# Minibinder variants against a ribonuclease P protein

The target was the ribonuclease P protein component from Aquificota.

Target sequence: METLKGKEIKNILSQPLPKVKTKTFIAIFKGNNLGFPRFAFIVSKKLSKKAVERNRAKRLLKEAIRKEYQFFENLSFDIVFIGRKFILNSKLQDVLKDIETFLKTLREKDEKIFNKSD

Starting binder sequence: DKEVRKMLKKALKEAKELAKTSKNPEPFKELRERVERFLKSKGKSFEEVQEFLFFLRLRLNRLLKEESQ

Co-folded model of the target and the binder:
Amino acid sequence: METLKGKEIKNILSQPLPKVKTKTFIAIFKGNNLGFPRFAFIVSKKLSKKAVERNRAKRLLKEAIRKEYQFFENLSFDIVFIGRKFILNSKLQDVLKDIETFLKTLREKDEKIFNKSD
Amino acid sequence: DKEVRKMLKKALKEAKELAKTSKNPEPFKELRERVERFLKSKGKSFEEVQEFLFFLRLRLNRLLKEESQ
Repeated sequence: METLKGKEIKNILSQPLPKVKTKTFIAIFKGNNLGFPRFAFIVSKKLSKKAVERNRAKRLLKEAIRKEYQFFENLSFDIVFIGRKFILNSKLQDVLKDIETFLKTLREKDEKIFNKSD
Repeated sequence: DKEVRKMLKKALKEAKELAKTSKNPEPFKELRERVERFLKSKGKSFEEVQEFLFFLRLRLNRLLKEESQ
């Protein structure tokens, strides 16, 4: 799993890019030309001042994406995952459910854009 | 967004031919750039352009997988 560097993360966060919001995270995406995805996992000090809590939240996001990596592989996108407050009291299963919600949202928007039956 | 849907569908038809005939492992850069210029010419905001391109890229990725199998 390839990761974004600090400058690349700042560039993505400074732009009005498309995003999907779930209970446990926000996903922001920007196209790349690499043929594979790159990821960043961010949990702000504003969410929690305790490093243990922030590191656990980052680990939950990483584990969830790794487990569902087959849905992301070969995508030409840089994706920034930002933890939301609800993740602080969540388990891996909660984050996995939100990934499914995220993927469902993407499928629904895709159908709306490309299908004539509307 | 009927015009945009039409352009996106036209782009996907062209992409199928590119996937069959191109020796490039990712042959869609120029196609995506043309779609981007079209969206900008229709007054789409930066965020809207990125969203349409995101979903186009998802479709293009599926085409590559299908044609490589």

All structures and effects on binding reported here were computed, and none was measured experimentally.

## The middle and start of binder helix 3

The first variant of the binder was p.Glu51Arg + p.Phe54Trp. Glu51 had touched target Pro18 and formed a salt bridge with Lys109, while Phe54 lay against target Phe29, Phe77 and Leu106. Predicted affinity was far lower, and the starting design remained the parent sequence. No reliable complex emerged. Repulsion between Arg51 and target Lys109, or crowding by the larger ring, could have been responsible.

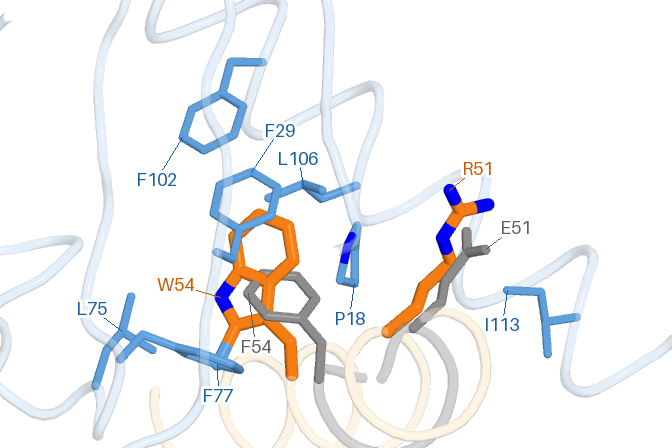
Binder mutations p.Glu51Arg + p.Phe54Trp near target Pro18, Phe29, Phe77 and Leu106, with old side chains in gray, new ones in orange and target residues in blue. Throughout, dashed lines are the polar contacts of just the one model drawn; the text follows the consensus of the predictions, so the two can differ.

In p.Glu47Trp + p.Glu51Asp, the salt-bridging Glu51 was shortened and Glu47, which had rested on target Pro16 and Leu17, was enlarged. This pair also gave much lower predicted affinity and was discarded. Its placement on the target was uncertain. Aspartate may have been too short to reach target Lys109, or tryptophan too bulky for the loop.

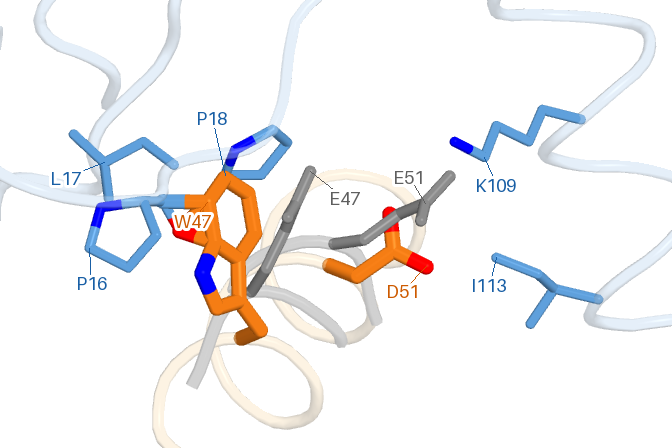
Binder p.Glu47Trp + p.Glu51Asp beside target Pro16, Leu17, Pro18 and Lys109.

The variant p.Gln50Met + p.Phe55Leu replaced Gln50, which had contacted target Leu17 and Pro18, and Phe55, which had lain along target Leu106, Lys109, Asp110 and Ile113. Predicted affinity fell far below that of the parent sequence, which was kept. Without a dependable model of the complex, the loss could not be assigned to either mutation.

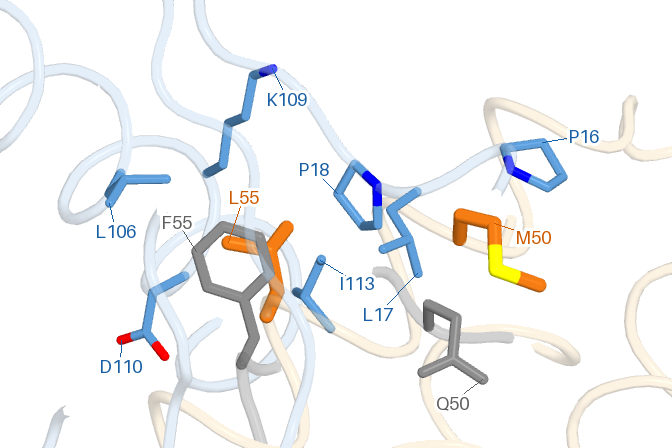
Binder p.Gln50Met + p.Phe55Leu with target Leu17, Pro18, Leu106, Lys109, Asp110 and Ile113.

## The ends of helix 3

Both ends of the helix changed in p.Phe46Gly + p.Lys65Arg. Phe46 had covered target Gln15, Pro16 and Leu17, whereas Lys65 had only grazed target Gln70 and Asn74. Predicted affinity was higher, and this variant became the parent sequence. Arg65 hydrogen-bonded to the backbone of target Asn74, while Gly46 kept just a faint contact with Pro16. Elsewhere, binder Leu8 gained contact with target Ile113, and binder Lys9 moved its backbone hydrogen bond from target Phe114 to Lys116. Arginine's reach may have helped, or removing the ring may have let the binder settle differently; the two were not tested separately.

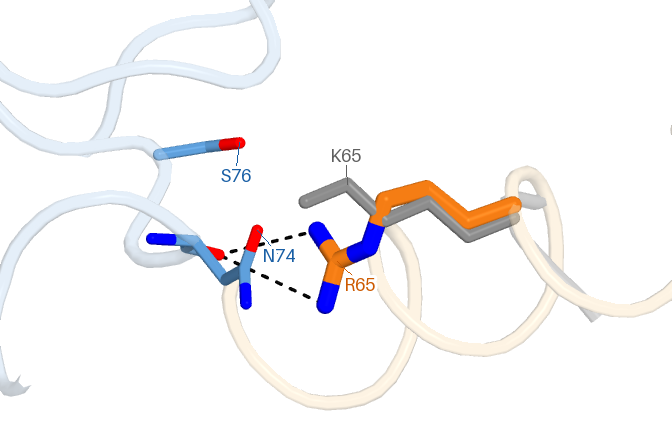
Binder p.Lys65Arg near target Asn74 and Ser76, with the old binder superimposed on the new pose.

The single mutation p.Asn61Gln lengthened a side chain that had hydrogen-bonded to target Ser76. It gave higher predicted affinity and was carried forward. Gln61 rested against Ser76 without that hydrogen bond, so the contacts offered no clear explanation for the gain.

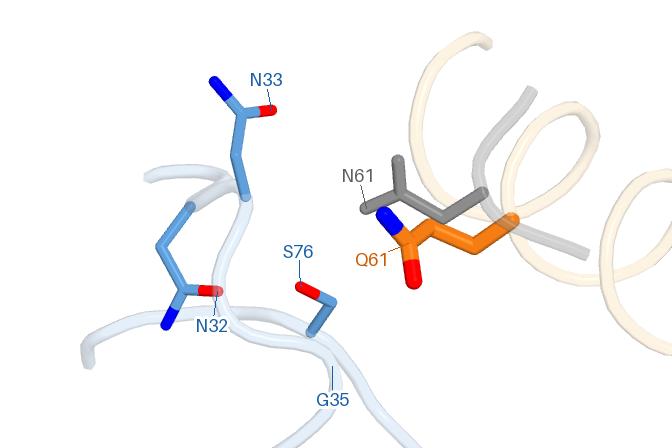
Binder p.Asn61Gln with target Asn32, Asn33, Gly35 and Ser76.

Next came p.Leu58Gln + p.Leu60Thr. In the parent sequence, Leu58 had only brushed target Leu75 and Ser76, and Leu60 had made no persistent target contact. With higher predicted affinity, this variant became the new parent sequence. Gln58 lay against target Ser76 and hydrogen-bonded to its backbone, and binder Arg57 gained contact with target Asn32. An amide plausibly suited this loop's available backbone groups better than leucine did. Thr60 made no lasting target contact, although an indirect contribution could not be excluded.

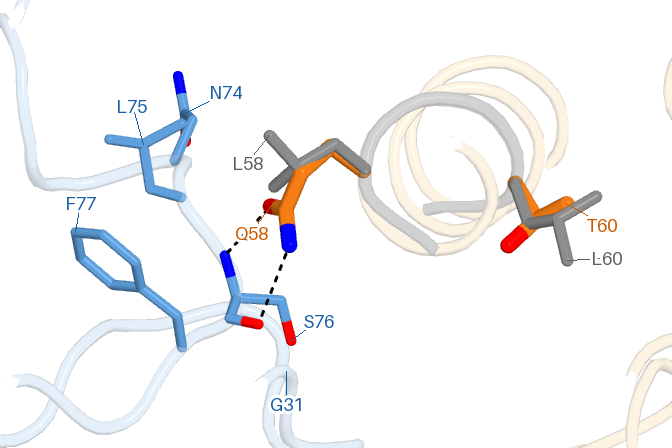
Binder p.Leu58Gln + p.Leu60Thr near target Asn74, Leu75, Ser76 and Phe77.

## The aromatic face of helix 3

The variant p.Phe55Trp + p.Gln58Glu altered the ring lying along target Leu106, Lys109, Asp110 and Ile113, together with the amide bonded to target Ser76. Predicted affinity was far lower, and neither mutation was retained. The complex could not be modelled reliably. Tryptophan may have crowded the target helix, while glutamate, unlike glutamine, would normally be unable to donate a side-chain hydrogen bond.

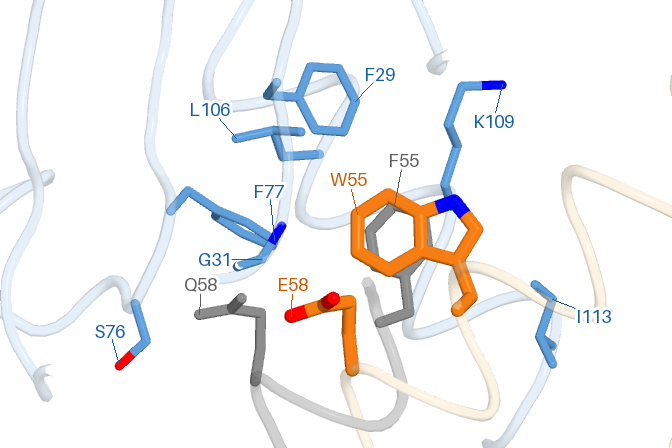
Binder p.Phe55Trp + p.Gln58Glu among target Ser76, Phe77, Leu106, Lys109 and Ile113.

On its own, p.Phe54Trp enlarged the ring that had sat against target Phe29 and Phe77. The result was much lower predicted affinity, leaving the parent sequence unchanged. Trp54 reached target Leu17, Pro18, Lys30, Gly31 and Phe77, but no longer Phe29. In binder helix 1, Arg5 and Leu8 lost contact with target Ile113, and Lys9 with Phe114. The larger ring apparently shifted the binder at the expense of more distant contacts, which may also help explain the first variant.

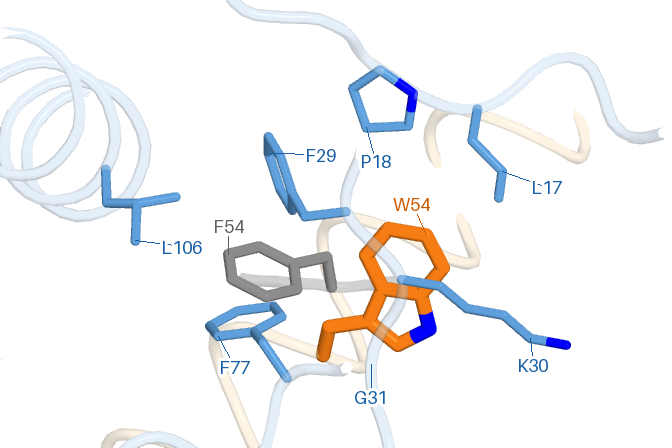
Binder p.Phe54Trp with target Leu17, Pro18, Phe29, Lys30, Gly31 and Phe77.

In p.Phe52Tyr, a hydroxyl was added to a ring that had touched target Ile113. Predicted affinity was essentially unchanged, and the mutation was not adopted. Tyr52 preserved that contact, suggesting room for the hydroxyl but little use for it. The salt bridge from binder Lys9 to target Asp118 disappeared without an evident net cost.

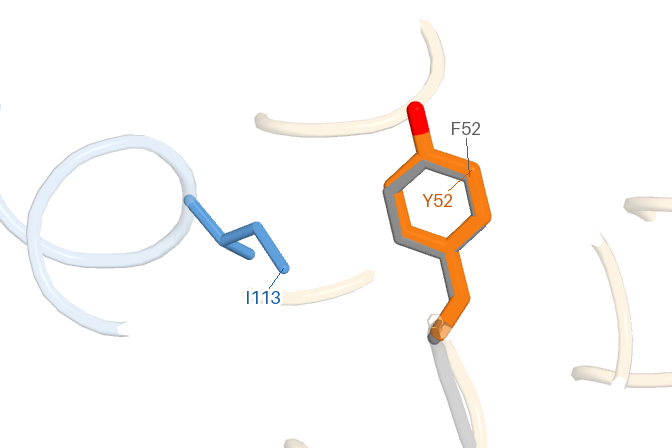
Binder p.Phe52Tyr beside target Ile113.

## Helices 1 and 3 around the target's C-terminal region

The mutation p.Lys2Arg exchanged a helix 1 residue that had made only glancing contact with target Asp118. Predicted affinity stayed about the same, as did the parent sequence. Arg2 hydrogen-bonded to the Asp118 backbone, but a bond between two probably flexible chain ends may have been worth little.

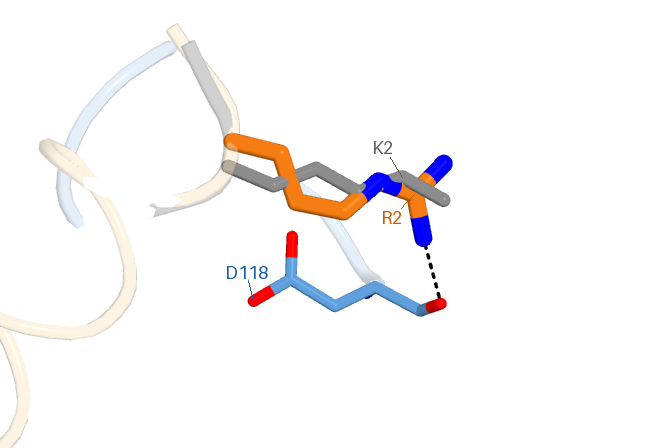
Binder p.Lys2Arg beside target Asp118.

Both helices changed in p.Lys9Glu + p.Gln58Ile. Lys9 had contacted target Phe114, hydrogen-bonded to the Lys116 backbone and paired with Asp118, while Gln58 had bonded to the target Ser76 backbone. Predicted affinity dropped sharply, and the variant was set aside. Glu9 scarcely reached target Phe114, and Ile58 lay against target Phe77 in place of Ser76. Binder Arg5 and Leu8 also lost contact with target Ile113. Placing an acid near Asp118 and removing the amide at position 58 were both plausible causes.

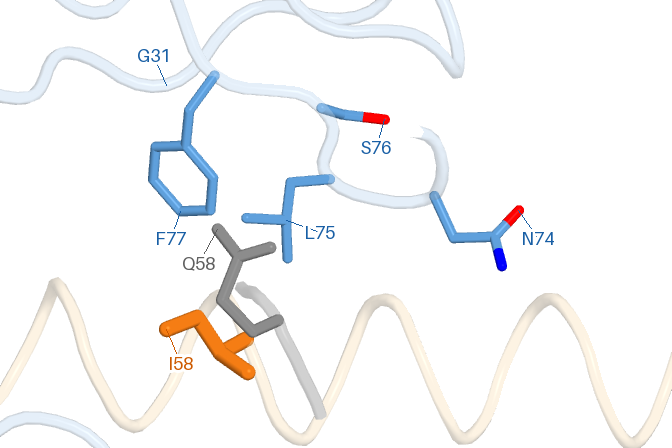
Binder p.Gln58Ile with target Gly31, Leu75, Ser76 and Phe77.

The variant p.Arg59Ser shortened a helix 3 side chain that had formed a salt bridge with target Asp110 and lain against Phe114. Far lower predicted affinity followed, and Arg59 was kept. Ser59 still hydrogen-bonded to Asp110, but it offered neither the charge nor the contact with Phe114. Binder Leu8 and Lys9 also lost their packing against that ring, suggesting that the long arginine had helped organize the surrounding interface.

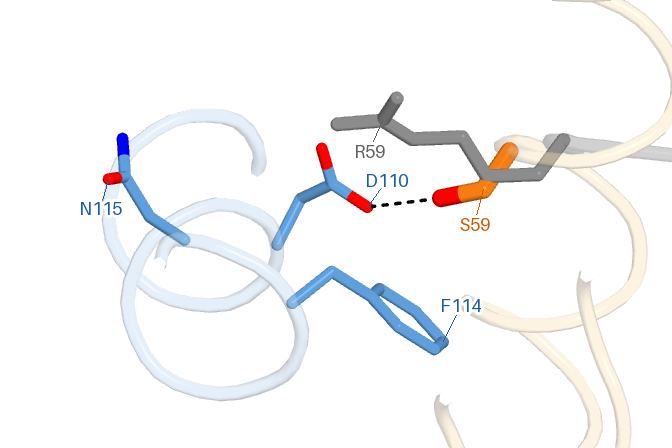
Binder p.Arg59Ser with target Asp110, Phe114 and Asn115.

In p.Phe55Leu + p.Arg57Ser, two side chains became smaller. Phe55 had spanned target Leu106, Lys109, Asp110 and Ile113, and Arg57 had touched target Gly31 and Asn32 and hydrogen-bonded to Asn33. Predicted affinity was comparable to that of the parent sequence, which was retained. Leu55 contacted only Lys109 and Asp110, and Ser57 skimmed Gly31 and Asn33. New interactions of binder Arg59 with target Asn115, and of binder Gln61 with target Asn33, may have compensated. Leucine was therefore tolerated here, so the earlier loss with p.Gln50Met + p.Phe55Leu may have reflected the methionine or the different parent sequence.

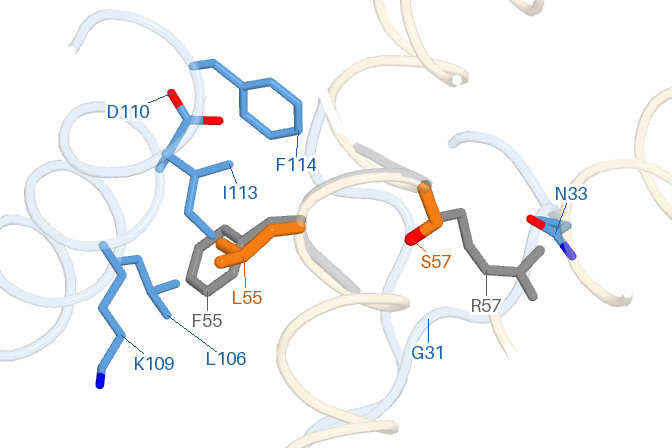
Binder p.Phe55Leu + p.Arg57Ser near target Gly31, Asn33, Leu106, Lys109, Asp110 and Ile113.

The pair p.Leu12Phe + p.Glu51Ser replaced Leu12, which had rested on target Phe114, and Glu51, which had touched target Pro18 and formed a salt bridge with Lys109. Predicted affinity was much lower, and both mutations were dropped. No trustworthy binding arrangement was obtained. Loss of the salt bridge was a possible cause, as with the other replacements of Glu51, but so was crowding of target Phe114 by the new ring.

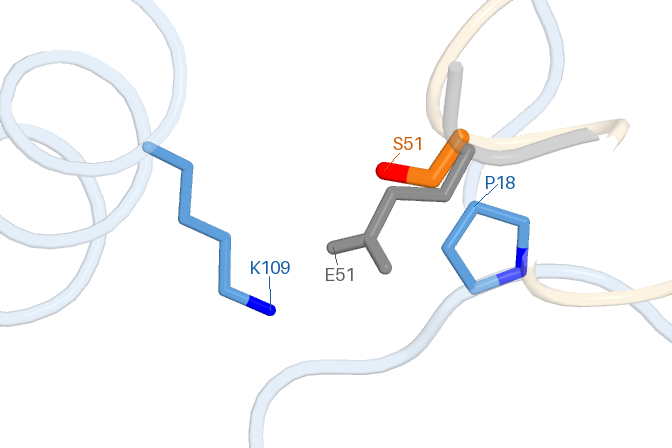
Binder p.Glu51Ser near target Pro18 and Lys109, with the variant superimposed on the earlier design's pose.

With p.Lys9Tyr, an aromatic residue replaced the lysine that had engaged target Phe114, the Lys116 backbone and Asp118. Predicted affinity was lower, so Lys9 stayed. Tyr9 lay against Phe114 and hydrogen-bonded to the backbones of Phe114 and Lys116. However, neither it nor binder Arg5 now formed a salt bridge with Asp118, and Arg5 also left target Ile113. The added backbone bonding apparently did not offset these losses.

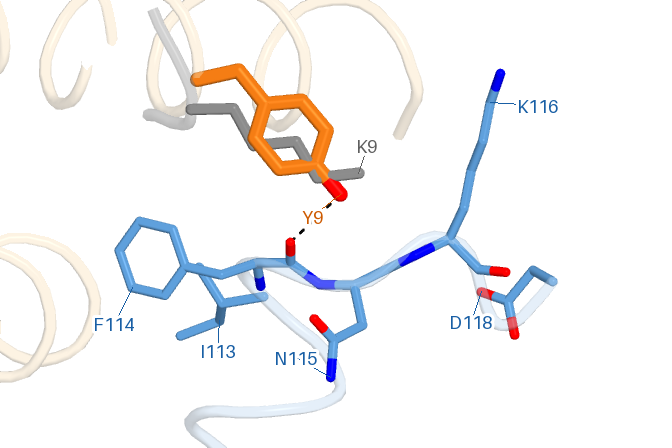
Binder p.Lys9Tyr with target Ile113, Phe114, Lys116 and Asp118.

The variant p.Arg5Glu + p.Leu56Ile changed Arg5, which had touched target Ile113 and paired with Asp118 despite lying close to the like-charged Lys116. Leu56 had only grazed target Phe114. Predicted affinity was far lower, and the parent sequence was kept. Ile56 made fuller contact with Phe114, but Glu5 hardly reached Asp118, and binder Leu8 and Lys9 both lost their packing against Phe114. Charge reversal may have displaced helix 1, although the isoleucine could also have contributed.

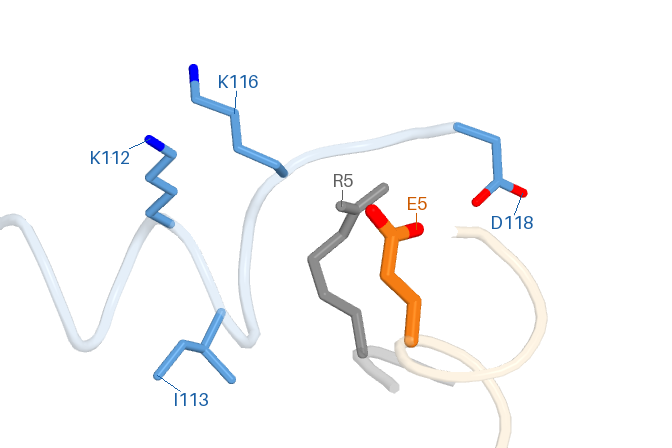
Binder p.Arg5Glu with target Lys112, Ile113, Lys116 and Asp118.

## The complete interface

The best design carried p.Phe46Gly + p.Leu58Gln + p.Leu60Thr + p.Asn61Gln + p.Lys65Arg. Its predicted affinity was far higher than that of the starting design, and its interface was modelled with confidence.

Final binder sequence: DKEVRKMLKKALKEAKELAKTSKNPEPFKELRERVERFLKSKGKSGEEVQEFLFFLRQRTQRLLREESQ

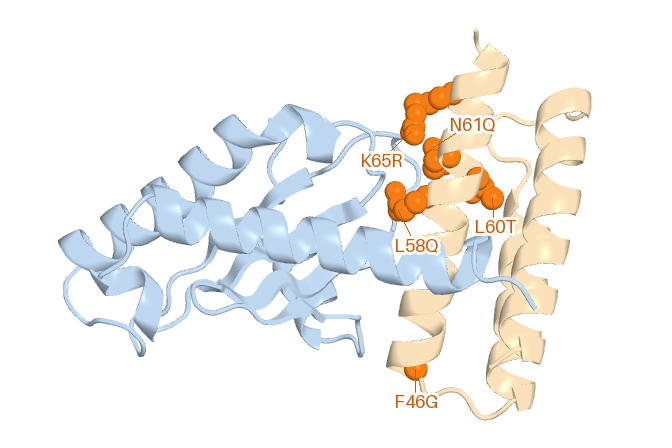
The final complex, with the target in pale blue, the binder in pale orange and side chains that differ from the start as orange spheres.

The predictions favored a hydrophobic center of moderately sized side chains. Binder Phe54 met target Phe29 and Phe77, Phe55 lay along the target helix from Leu106 to Ile113, and binder Leu8, Leu12 and Phe52 covered target Ile113 and Phe114. Tyrosine at position 52, and leucine at 55 together with serine at 57, were tolerated without predicted gain.

Around this center, the models favored complementary charges: binder Arg59 for target Asp110, Arg5 and Lys9 for target Asp118, and Glu51 for target Lys109. The evidence was most direct at positions 59 and 9, since positions 5 and 51 changed only in pairs. At the target's Asn74–Ser76 loop, the preferred binder residues were long and polar, namely Gln58, Gln61 and Arg65, although only Gln61 was tested alone.

The predictions argued against tryptophan at binder position 54, serine at 59, tyrosine at 9 and, less certainly, acids facing target Asp118 or replacement of Glu51. New local contacts often failed to raise predicted affinity when helix 1 lost some of its hold on target Ile113 and Phe114.